# Substitutions in a minibinder against an IS200/IS605 family transposase

The target is a bacterial IS200/IS605 family transposase.

Target sequence: MAQDYRHSNTSVSLLNYHFVWIVRRRRKLLEGTVDDRLKALIYQAVKEIDCEVIALETHYDHVHLFVNTHPRLAPYQVMHKVKGFTAHALRAEYPWLKTKLPSLWTRSYFVSTAGNVSGDTIKRYVEEQKSR

Starting binder sequence: QVRLKYVKDDDDDDDDDDEKKIMLKIALPFAKKLLKKLKKKIKKAKGSPNFSSLSKKYLKRYVFIAETKKQVEKMLEKQ

Predicted structure:
């Protein structure tokens, strides 16, 4: 019985977010060692807010991040941490980024958030996979 | 349900409808790729003795991304 426990670290429900965002002015900067460092920094930033990277993909001028988060973090809080941390670290490690652009990222992002996905929706997807 | 949001700061003069459309268009290939990966993980979980919890986790993620893909497609049709 879950109510019998005074405090349980397993009681927190996790949510999924899918983010897409782009490099300022769409400069194709995410390549080579910059790209490698960016990916590492994103994993670090997500870990620092106690979240999990489910999928991460970069492609020259944009980033896709699918992340498992806890319910108390709104999308803007995740983006603030990830964009702020990565921009600060990359511009320090690659100073030419400071002269190339006034900021690494645009302020905008695209986010897909899960509300409540019904059991009926899940069942439909399961049945579609079985027999078809 | 799955909700899609394009977040724009009023201060960003380069973030117009063009940028929203770009982000929607690049989201589709990523969603397709991730759906293929999750489908494989669900199949592997079905062969495992502990498949019920693993397959439920991956299936929830699959449904989320599939619904996201549907909503992105709808938003692009309105453009």
């Amino acid at each position: 019985m879950a109510q019998d426990y005074r405090h349980s670290n397993t009681s927190v429900s996790l949510l999924n977010y899918h983010f897409v965002w782009i490099v300022r002015r769409r400069r194709k900067l995410l390549e080579g060692t910059v790209d490698d460092r960016l990916k590492a920094l994103i994993y670090q930033a997500v870990k620092e807010i106690d979240c999990e990277v489910i999928a991460l993909e970069t492609h020259y001028d944009h980033v896709h991040l699918f992340v498992n988060t806890h319910p108390r973090l709104a999308p803007y809080q995740v983006m603030h941490k990830v964009k702020g941390f990565t921009a600060h670290a990359l511009r320090a490690e690659y100073p030419w980024l400071k002269t190339k652009l006034p900021s690494l990222w645009t302020r905008s992002y695209f986010v897909s958030t899960a509300g409540n996905v019904s059991g009926d929706t899940i069942k439909r997807y399961v049945e579609e996979q079985k027999s078809r | 349900q799955v909700r899609l949001k394009y977040v724009k700061d009023d201060d960003d003069d380069d973030d117009d409808d063009d940028e929203k459309k770009i982000m929607l268009k690049i989201a589709l290939p990523f969603a397709k790729k991730l759906l293929k990966k999750l489908k494989k993980k669900i199949k592997k979980a079905k062969g495992s003795p502990n498949f019920s919890s693993l397959s439920k986790k991956y299936l929830k993620r699959y449904v989320f991304i599939a619904e996201t893909k549907k909503q992105v497609e709808k938003m692009l049709e309105k453009q």

All structures and binding effects described here are computed predictions, not experimental measurements.

Trial 1. The starting binder, the first baseline, receives A66V and K70L in its second helix. Ala66 rests against target Tyr125, which Lys70 only grazes. The variant is predicted to bind more weakly. Neither new residue keeps a stable target contact, so losing touch with Tyr125 may be the cost.

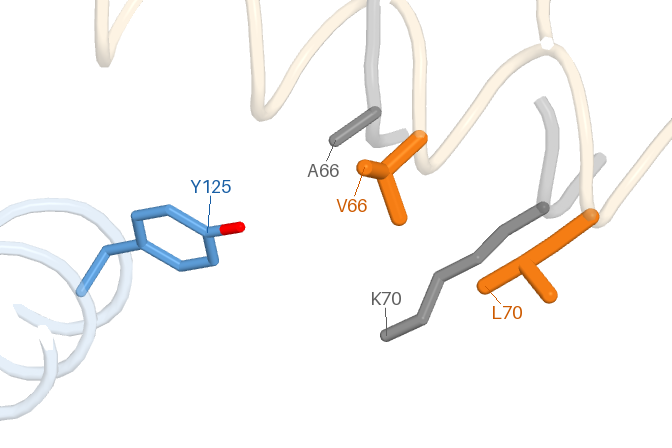
A66V and K70L near target Tyr125, with old side chains gray, new ones orange and target residues blue. Dashes in these pictures mark polar contacts in a single prediction; the text follows the consensus of the predictions, so the two can differ.

Trial 2. K5E changes a strand residue whose backbone pairs with target Val111, and E19L replaces a first-helix glutamate that contacts target Ile22 and hydrogen-bonds to Ser108. Predicted affinity increases, and both substitutions enter the baseline. Glu5 keeps the pairing, while Leu19 makes only light contact. The benefit may be indirect: binder Tyr6 now hydrogen-bonds to target Ser108, and binder Asp13 gains contacts with target Arg24 and Arg25.

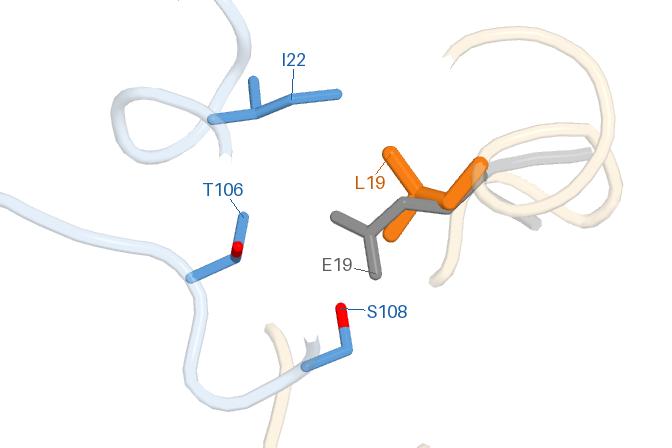
E19L with target Ile22, Thr106 and Ser108.

Trial 3. I22L comes with F64I. Binder Ile22 touches target Ile22 and Arg26, while Phe64 nestles among target Asn16, Tyr17, His18, Phe66 and Ser112 to Ala114. A large predicted loss follows. Leu22 lets go of Arg26, and Ile64 reaches target Val117 but keeps only Asn16, Phe66 and Ala114. Isoleucine probably cannot fill the space left by the ring.

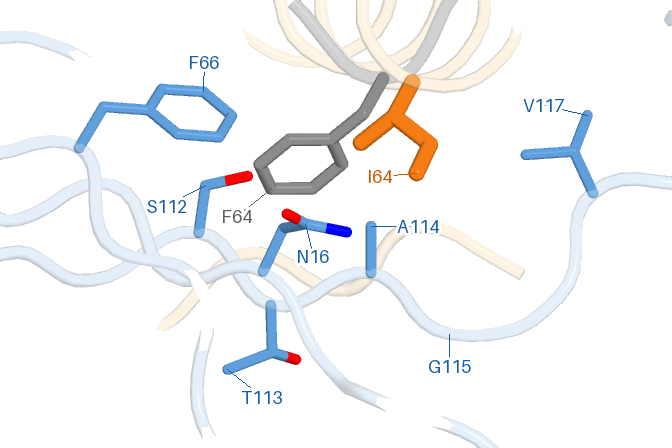
F64I with target Asn16, Phe66, Ala114 and Val117.

Trial 4. D11P replaces a loop aspartate salt-bridged to target Arg107, and L24M a leucine lying against target Phe110. The pair is predicted to be very harmful. Both contacts disappear, as does the bridge from binder Asp13 to target Arg25, suggesting that proline may distort the acidic loop.

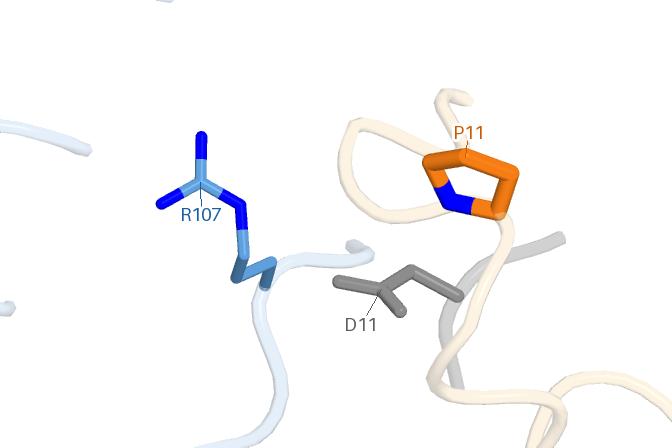
D11P beside target Arg107.

Trial 5. The substitutions are Q1I, R3Q, I26Q and F64S. Gln1 skims the target, Arg3 pairs with the backbone of target Thr113, Ile26 meets target Val20, His62 and His64, and Phe64 occupies its pocket. Predicted affinity decreases sharply. Ile1 stays peripheral, Gln3 loses the pairing, Gln26 keeps only His62, and Ser64 holds only target Asn16, with a hydrogen bond. Lost hydrophobic burial is a likely contributor.

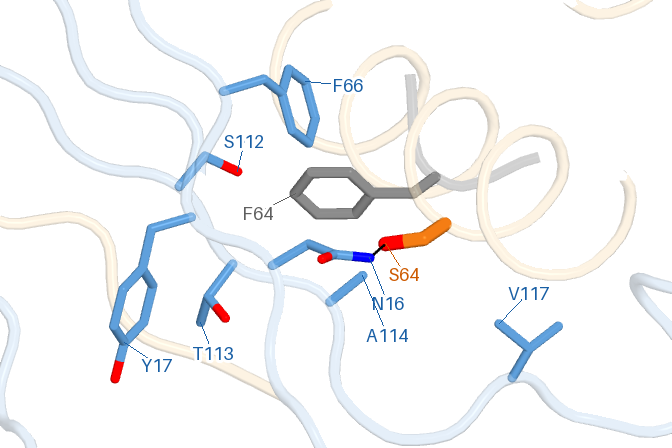
F64S with target Asn16, Tyr17, Phe66 and Ser112.

Trial 6. E5D, L19Y, A27T and Y62T are made together. Glu5 pairs with target Val111, Leu19 and Ala27 make glancing contacts, and Tyr62 leans on target Tyr125. Predicted affinity is about the same, and the baseline stays. Asp5 and Thr62 keep those partners, Thr27 remains marginal, and Tyr19 reaches target Arg26 and Thr106. Contacts lost by the acidic loop may offset that addition.

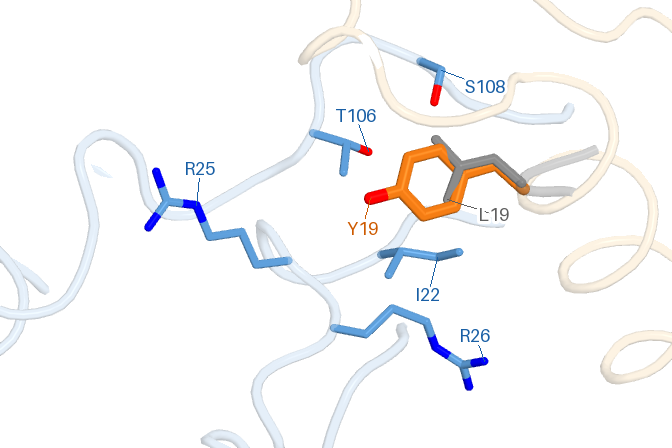
L19Y with target Ile22, Arg26 and Thr106.

Trial 7. D11P, at the salt bridge to target Arg107, is combined with I26F, where isoleucine touches target Val20, His62 and His64. This design is predicted to bind much more weakly. Pro11 has no lasting contact, and Phe26 keeps the histidines but loses Val20. The resemblance to trial 4 casts suspicion on the proline, though neither trial isolates it.

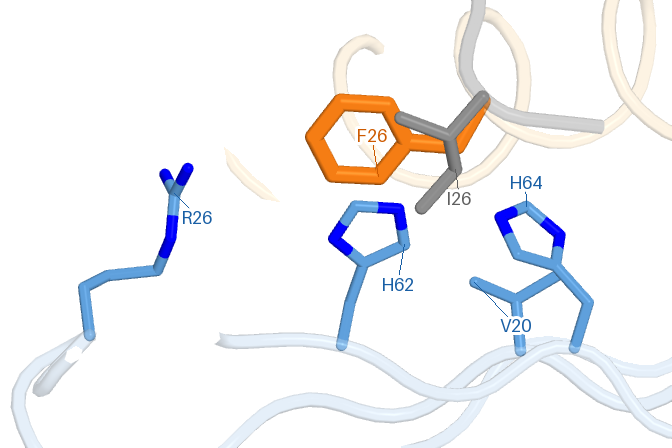
I26F with target Val20, His62 and His64.

Trial 8. I22Y enlarges a residue touching target Ile22 and Arg26, while T68S trims one hydrogen-bonded to target Ser112. The result is a predicted loss. Tyr22 adds a hydrogen bond to target Asp61, and Ser68 keeps its own bond but no longer sits snugly against Ser112. The missing methyl group, or the cost of desolvating Asp61, may outweigh the new bond.

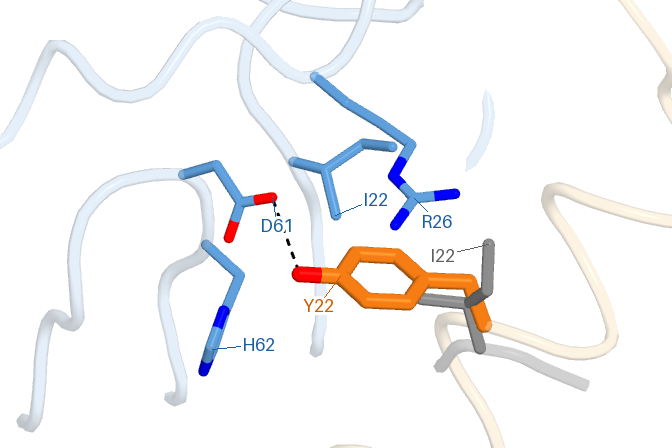
I22Y with target Ile22, Arg26 and Asp61.

Trial 9. D13Y replaces an aspartate salt-bridged to target Arg24 and Arg25, and E67S a glutamate with no regular target partner. Predicted affinity decreases. Tyr13 lies against target Arg26 instead, and Ser67 stays unengaged. This arginine-rich loop of the target probably prefers a negative charge here to a ring.

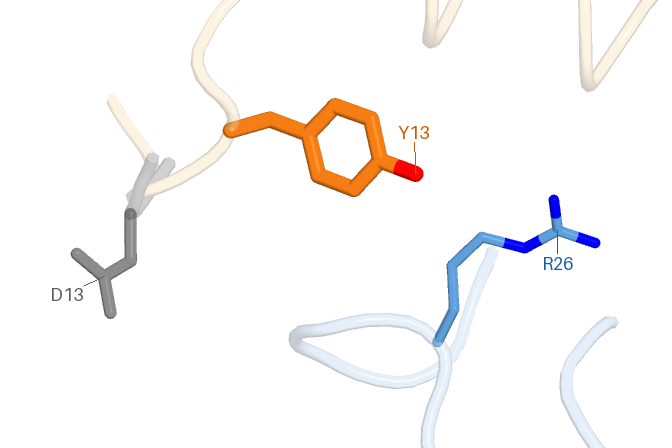
D13Y near target Arg26, with the old binder overlaid on the new pose.

Trial 10. D9E lengthens a residue salt-bridged to target Arg107, and I26K puts a charge where isoleucine meets target Val20, His62 and His64. Together they are predicted to be harmful. Glu9 touches Arg107 without the bridge, while Lys26 loses Val20 but retains His62 and a backbone hydrogen bond to His64. Poorer charge pairing or reduced nonpolar contact could be responsible.

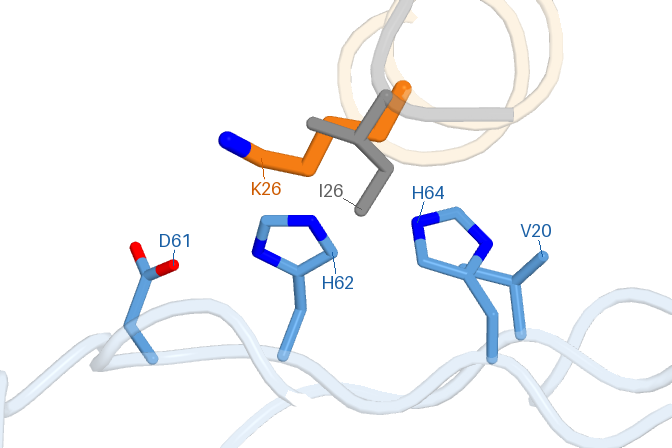
I26K with target Val20, His62 and His64.

Trial 11. Y6F removes the hydroxyl from a tyrosine hydrogen-bonded to target Ser108, and L59Q replaces a leucine touching target Ile122 and Val126. The pair is predicted to be harmless but is not adopted. Phe6 still lies against target Ser108 and Phe110, and Gln59 keeps Val126. The hydrogen bond appears dispensable.

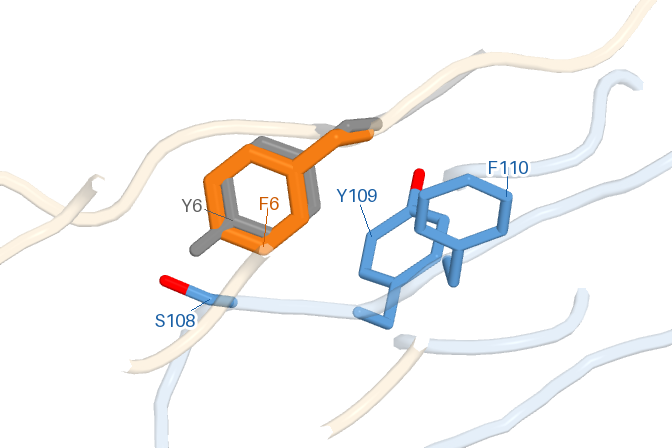
Y6F with target Ser108, Tyr109 and Phe110.

Trial 12. V2R alters a valine that brushes target Ser112 to Ala114, and R61M an arginine lying across target Ile54 and Phe66. Binding is predicted to be far weaker. Arg2 hardly engages, and Met61 keeps only Ile54. Leaving Phe66 may matter, as may a contact lost between binder Met75 and target Phe110.

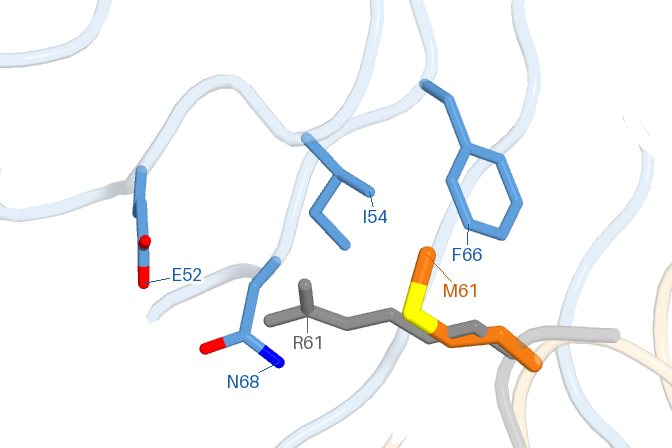
R61M with target Glu52, Ile54 and Phe66.

Trial 13. R3K changes the residue backbone-paired with target Thr113, and D14M a loop aspartate with no stable contact. The variant is predicted to bind more tightly and becomes the baseline. Lys3 preserves the pairing, and Met14 settles against target Arg26. Methionine suits the aliphatic stem of an arginine, which may explain the result, although neither substitution is tested alone.

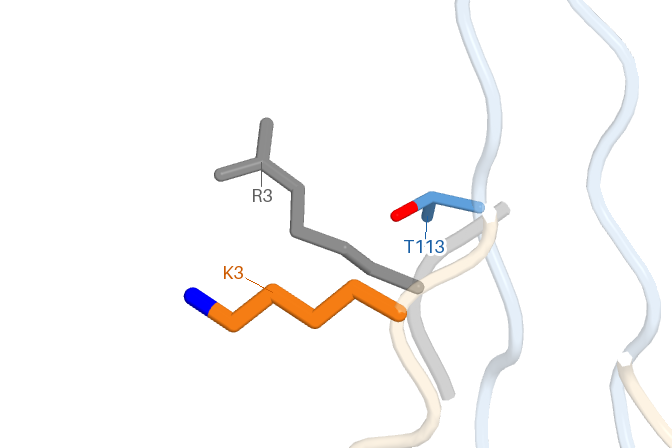
R3K beside target Thr113.

Trial 14. Y6F and I26F are combined. Tyr6 touches target Ser108 and Phe110, and Ile26 touches target Val20, His62 and His64. Predicted affinity falls. Phe6 keeps both neighbors without the hydrogen bond, while Phe26 retains only His62. Since Y6F seems tolerated in trial 11, the fit of Phe26 in this setting is the likelier cause.

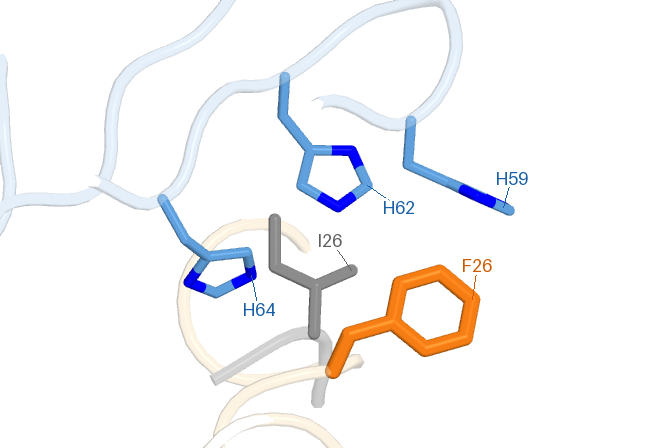
I26F with target His59, His62 and His64, the old binder overlaid on the new pose.

Trial 15. F64I replaces the ring in the pocket around target Asn16 and Phe66, and T68M the threonine hydrogen-bonded to target Ser112. The predicted loss is large. Ile64 touches only target Ala114 and Val117, and Met68 reaches target His18 but gives up the hydrogen bond. An underfilled pocket is again a plausible reason.

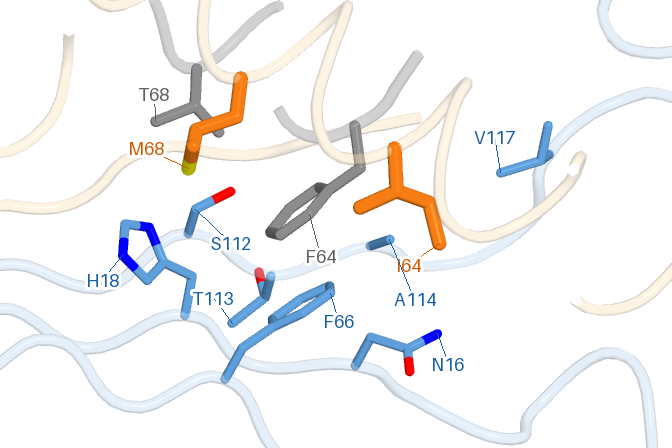
F64I and T68M with target His18, Phe66, Ser112 and Ala114.

Trial 16. I26F is paired with K60Q. Ile26 sits by target Val20, His62 and His64, and Lys60 by target Ile122. The design is predicted to bind more weakly. Gln60 keeps Ile122, whereas Phe26 shifts to target His59 and His62, and binder Phe30 leaves target His18. The larger ring may displace the first helix here.

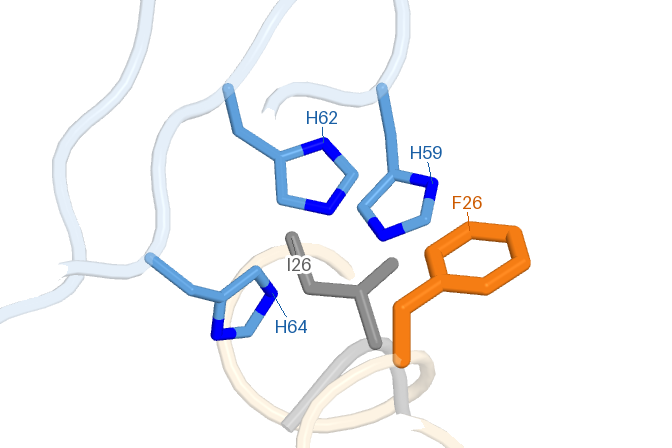
I26F near target His59, His62 and His64, with the old binder superimposed on the new pose.

Trial 17. F30Q replaces a ring set against target His18, Glu57 and His64, and M75F a methionine touching target Phe110. Predicted affinity drops steeply. Gln30 loses His18, and Phe75 finds no lasting partner. Both changes remove nonpolar contact, so either could account for the result.

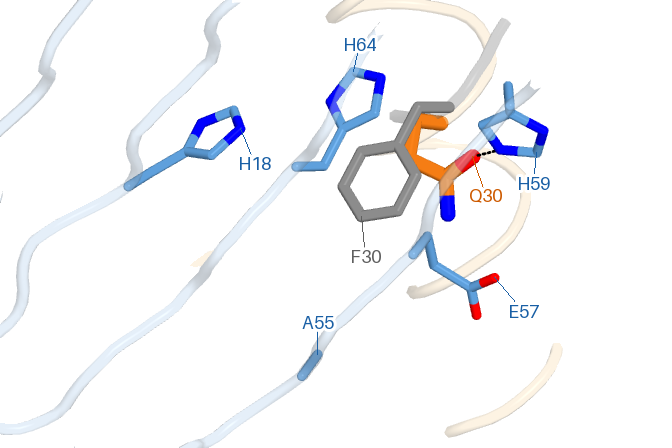
F30Q with target His18, Glu57 and His64.

Trial 18. D11Q neutralizes a salt-bridge partner of target Arg107, and M23Y replaces a methionine tucked among target Val20, Ile22, Tyr109 and Phe110. The combination is predicted to be harmful. Gln11 loses the bridge, although Tyr23 adds contact with target Trp21 and hydrogen bonds to Thr106 and Ser108. Tyrosine may crowd its neighbors, since binder Tyr6, Met14 and Leu19 all lose interactions.

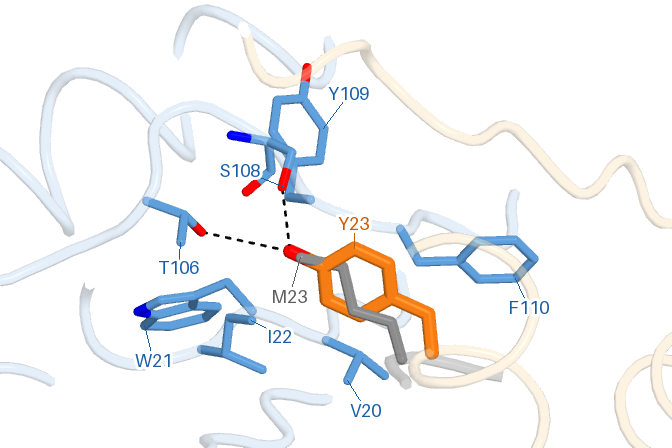
M23Y with target Val20, Trp21, Thr106, Ser108 and Phe110.

Trial 19. The substitutions are D10G, I26F, R61Y and K70E. Asp10 and Lys70 lack stable target contacts, Ile26 meets target Val20, His62 and His64, and Arg61 spans target Ile54 and Phe66. The outcome is a predicted gain, and all four are kept. Tyr61 adds target Asn16 to the arginine's partners, and Phe26 holds His62 and the backbone hydrogen bond to His64. Gly10 grazes target Arg107, and Glu70 stays free. Earlier designs with I26F are all predicted losses, so the benefit may come from Tyr61 or a more flexible loop, but the effects cannot be separated.

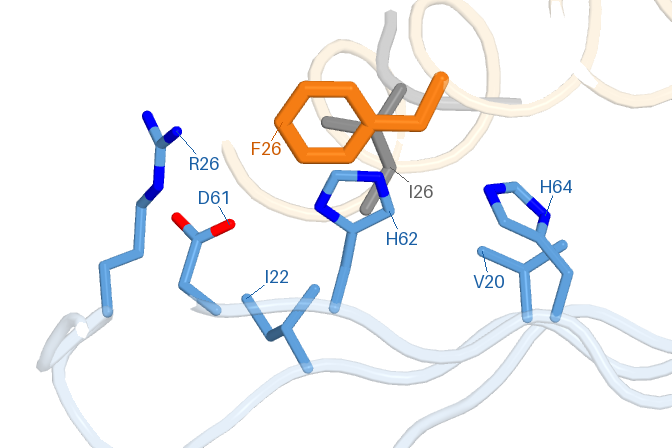
I26F with target Val20, Arg26, His62 and His64.

The design from trial 19 is the best overall and is predicted to bind far more tightly than the start. It carries R3K, K5E, D10G, D14M, E19L, I26F, R61Y and K70E.

Final binder sequence: QVKLEYVKDGDDDMDDDDLKKIMLKFALPFAKKLLKKLKKKIKKAKGSPNFSSLSKKYLKYYVFIAETKEQVEKMLEKQ

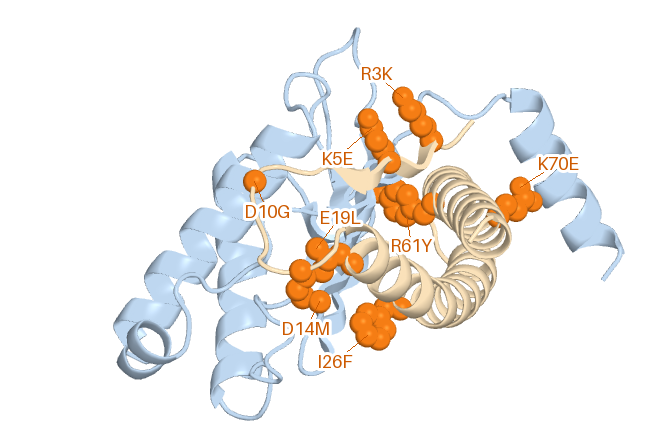
The final complex, with the target pale blue, the binder pale orange and side chains that differ from the start as orange spheres.

Because every trial combines substitutions, what this target wants at any one position is an inference. The predictions favor a binder strand whose positions 3, 5 and 7 pair with target Thr113, Val111 and Tyr109 through the backbone, leaving some freedom in the side chains. In the following loop, they favor aspartates at 9, 11 and 13 near target Arg107, Arg24 and Arg25, although the Asp11 bridge is absent from the final design, and methionine at 14 beside target Arg26.

On the helices, the predictions favor phenylalanine at 64 in the pocket by target Asn16 and Phe66, phenylalanine at 30 against target His18, and threonine at 68 bonded to target Ser112. Binder Met23, Leu24 and Met75 give nonpolar cover to target Phe110, and position 61 seems to need a side chain that spans target Ile54 and Phe66, as tyrosine does. Position 26 suits a hydrophobic residue, with phenylalanine dependent on context. The predictions argue against proline at 11, smaller side chains at 64, polar ones at 26 or 30, and adding hydrogen bonds at the expense of existing contacts.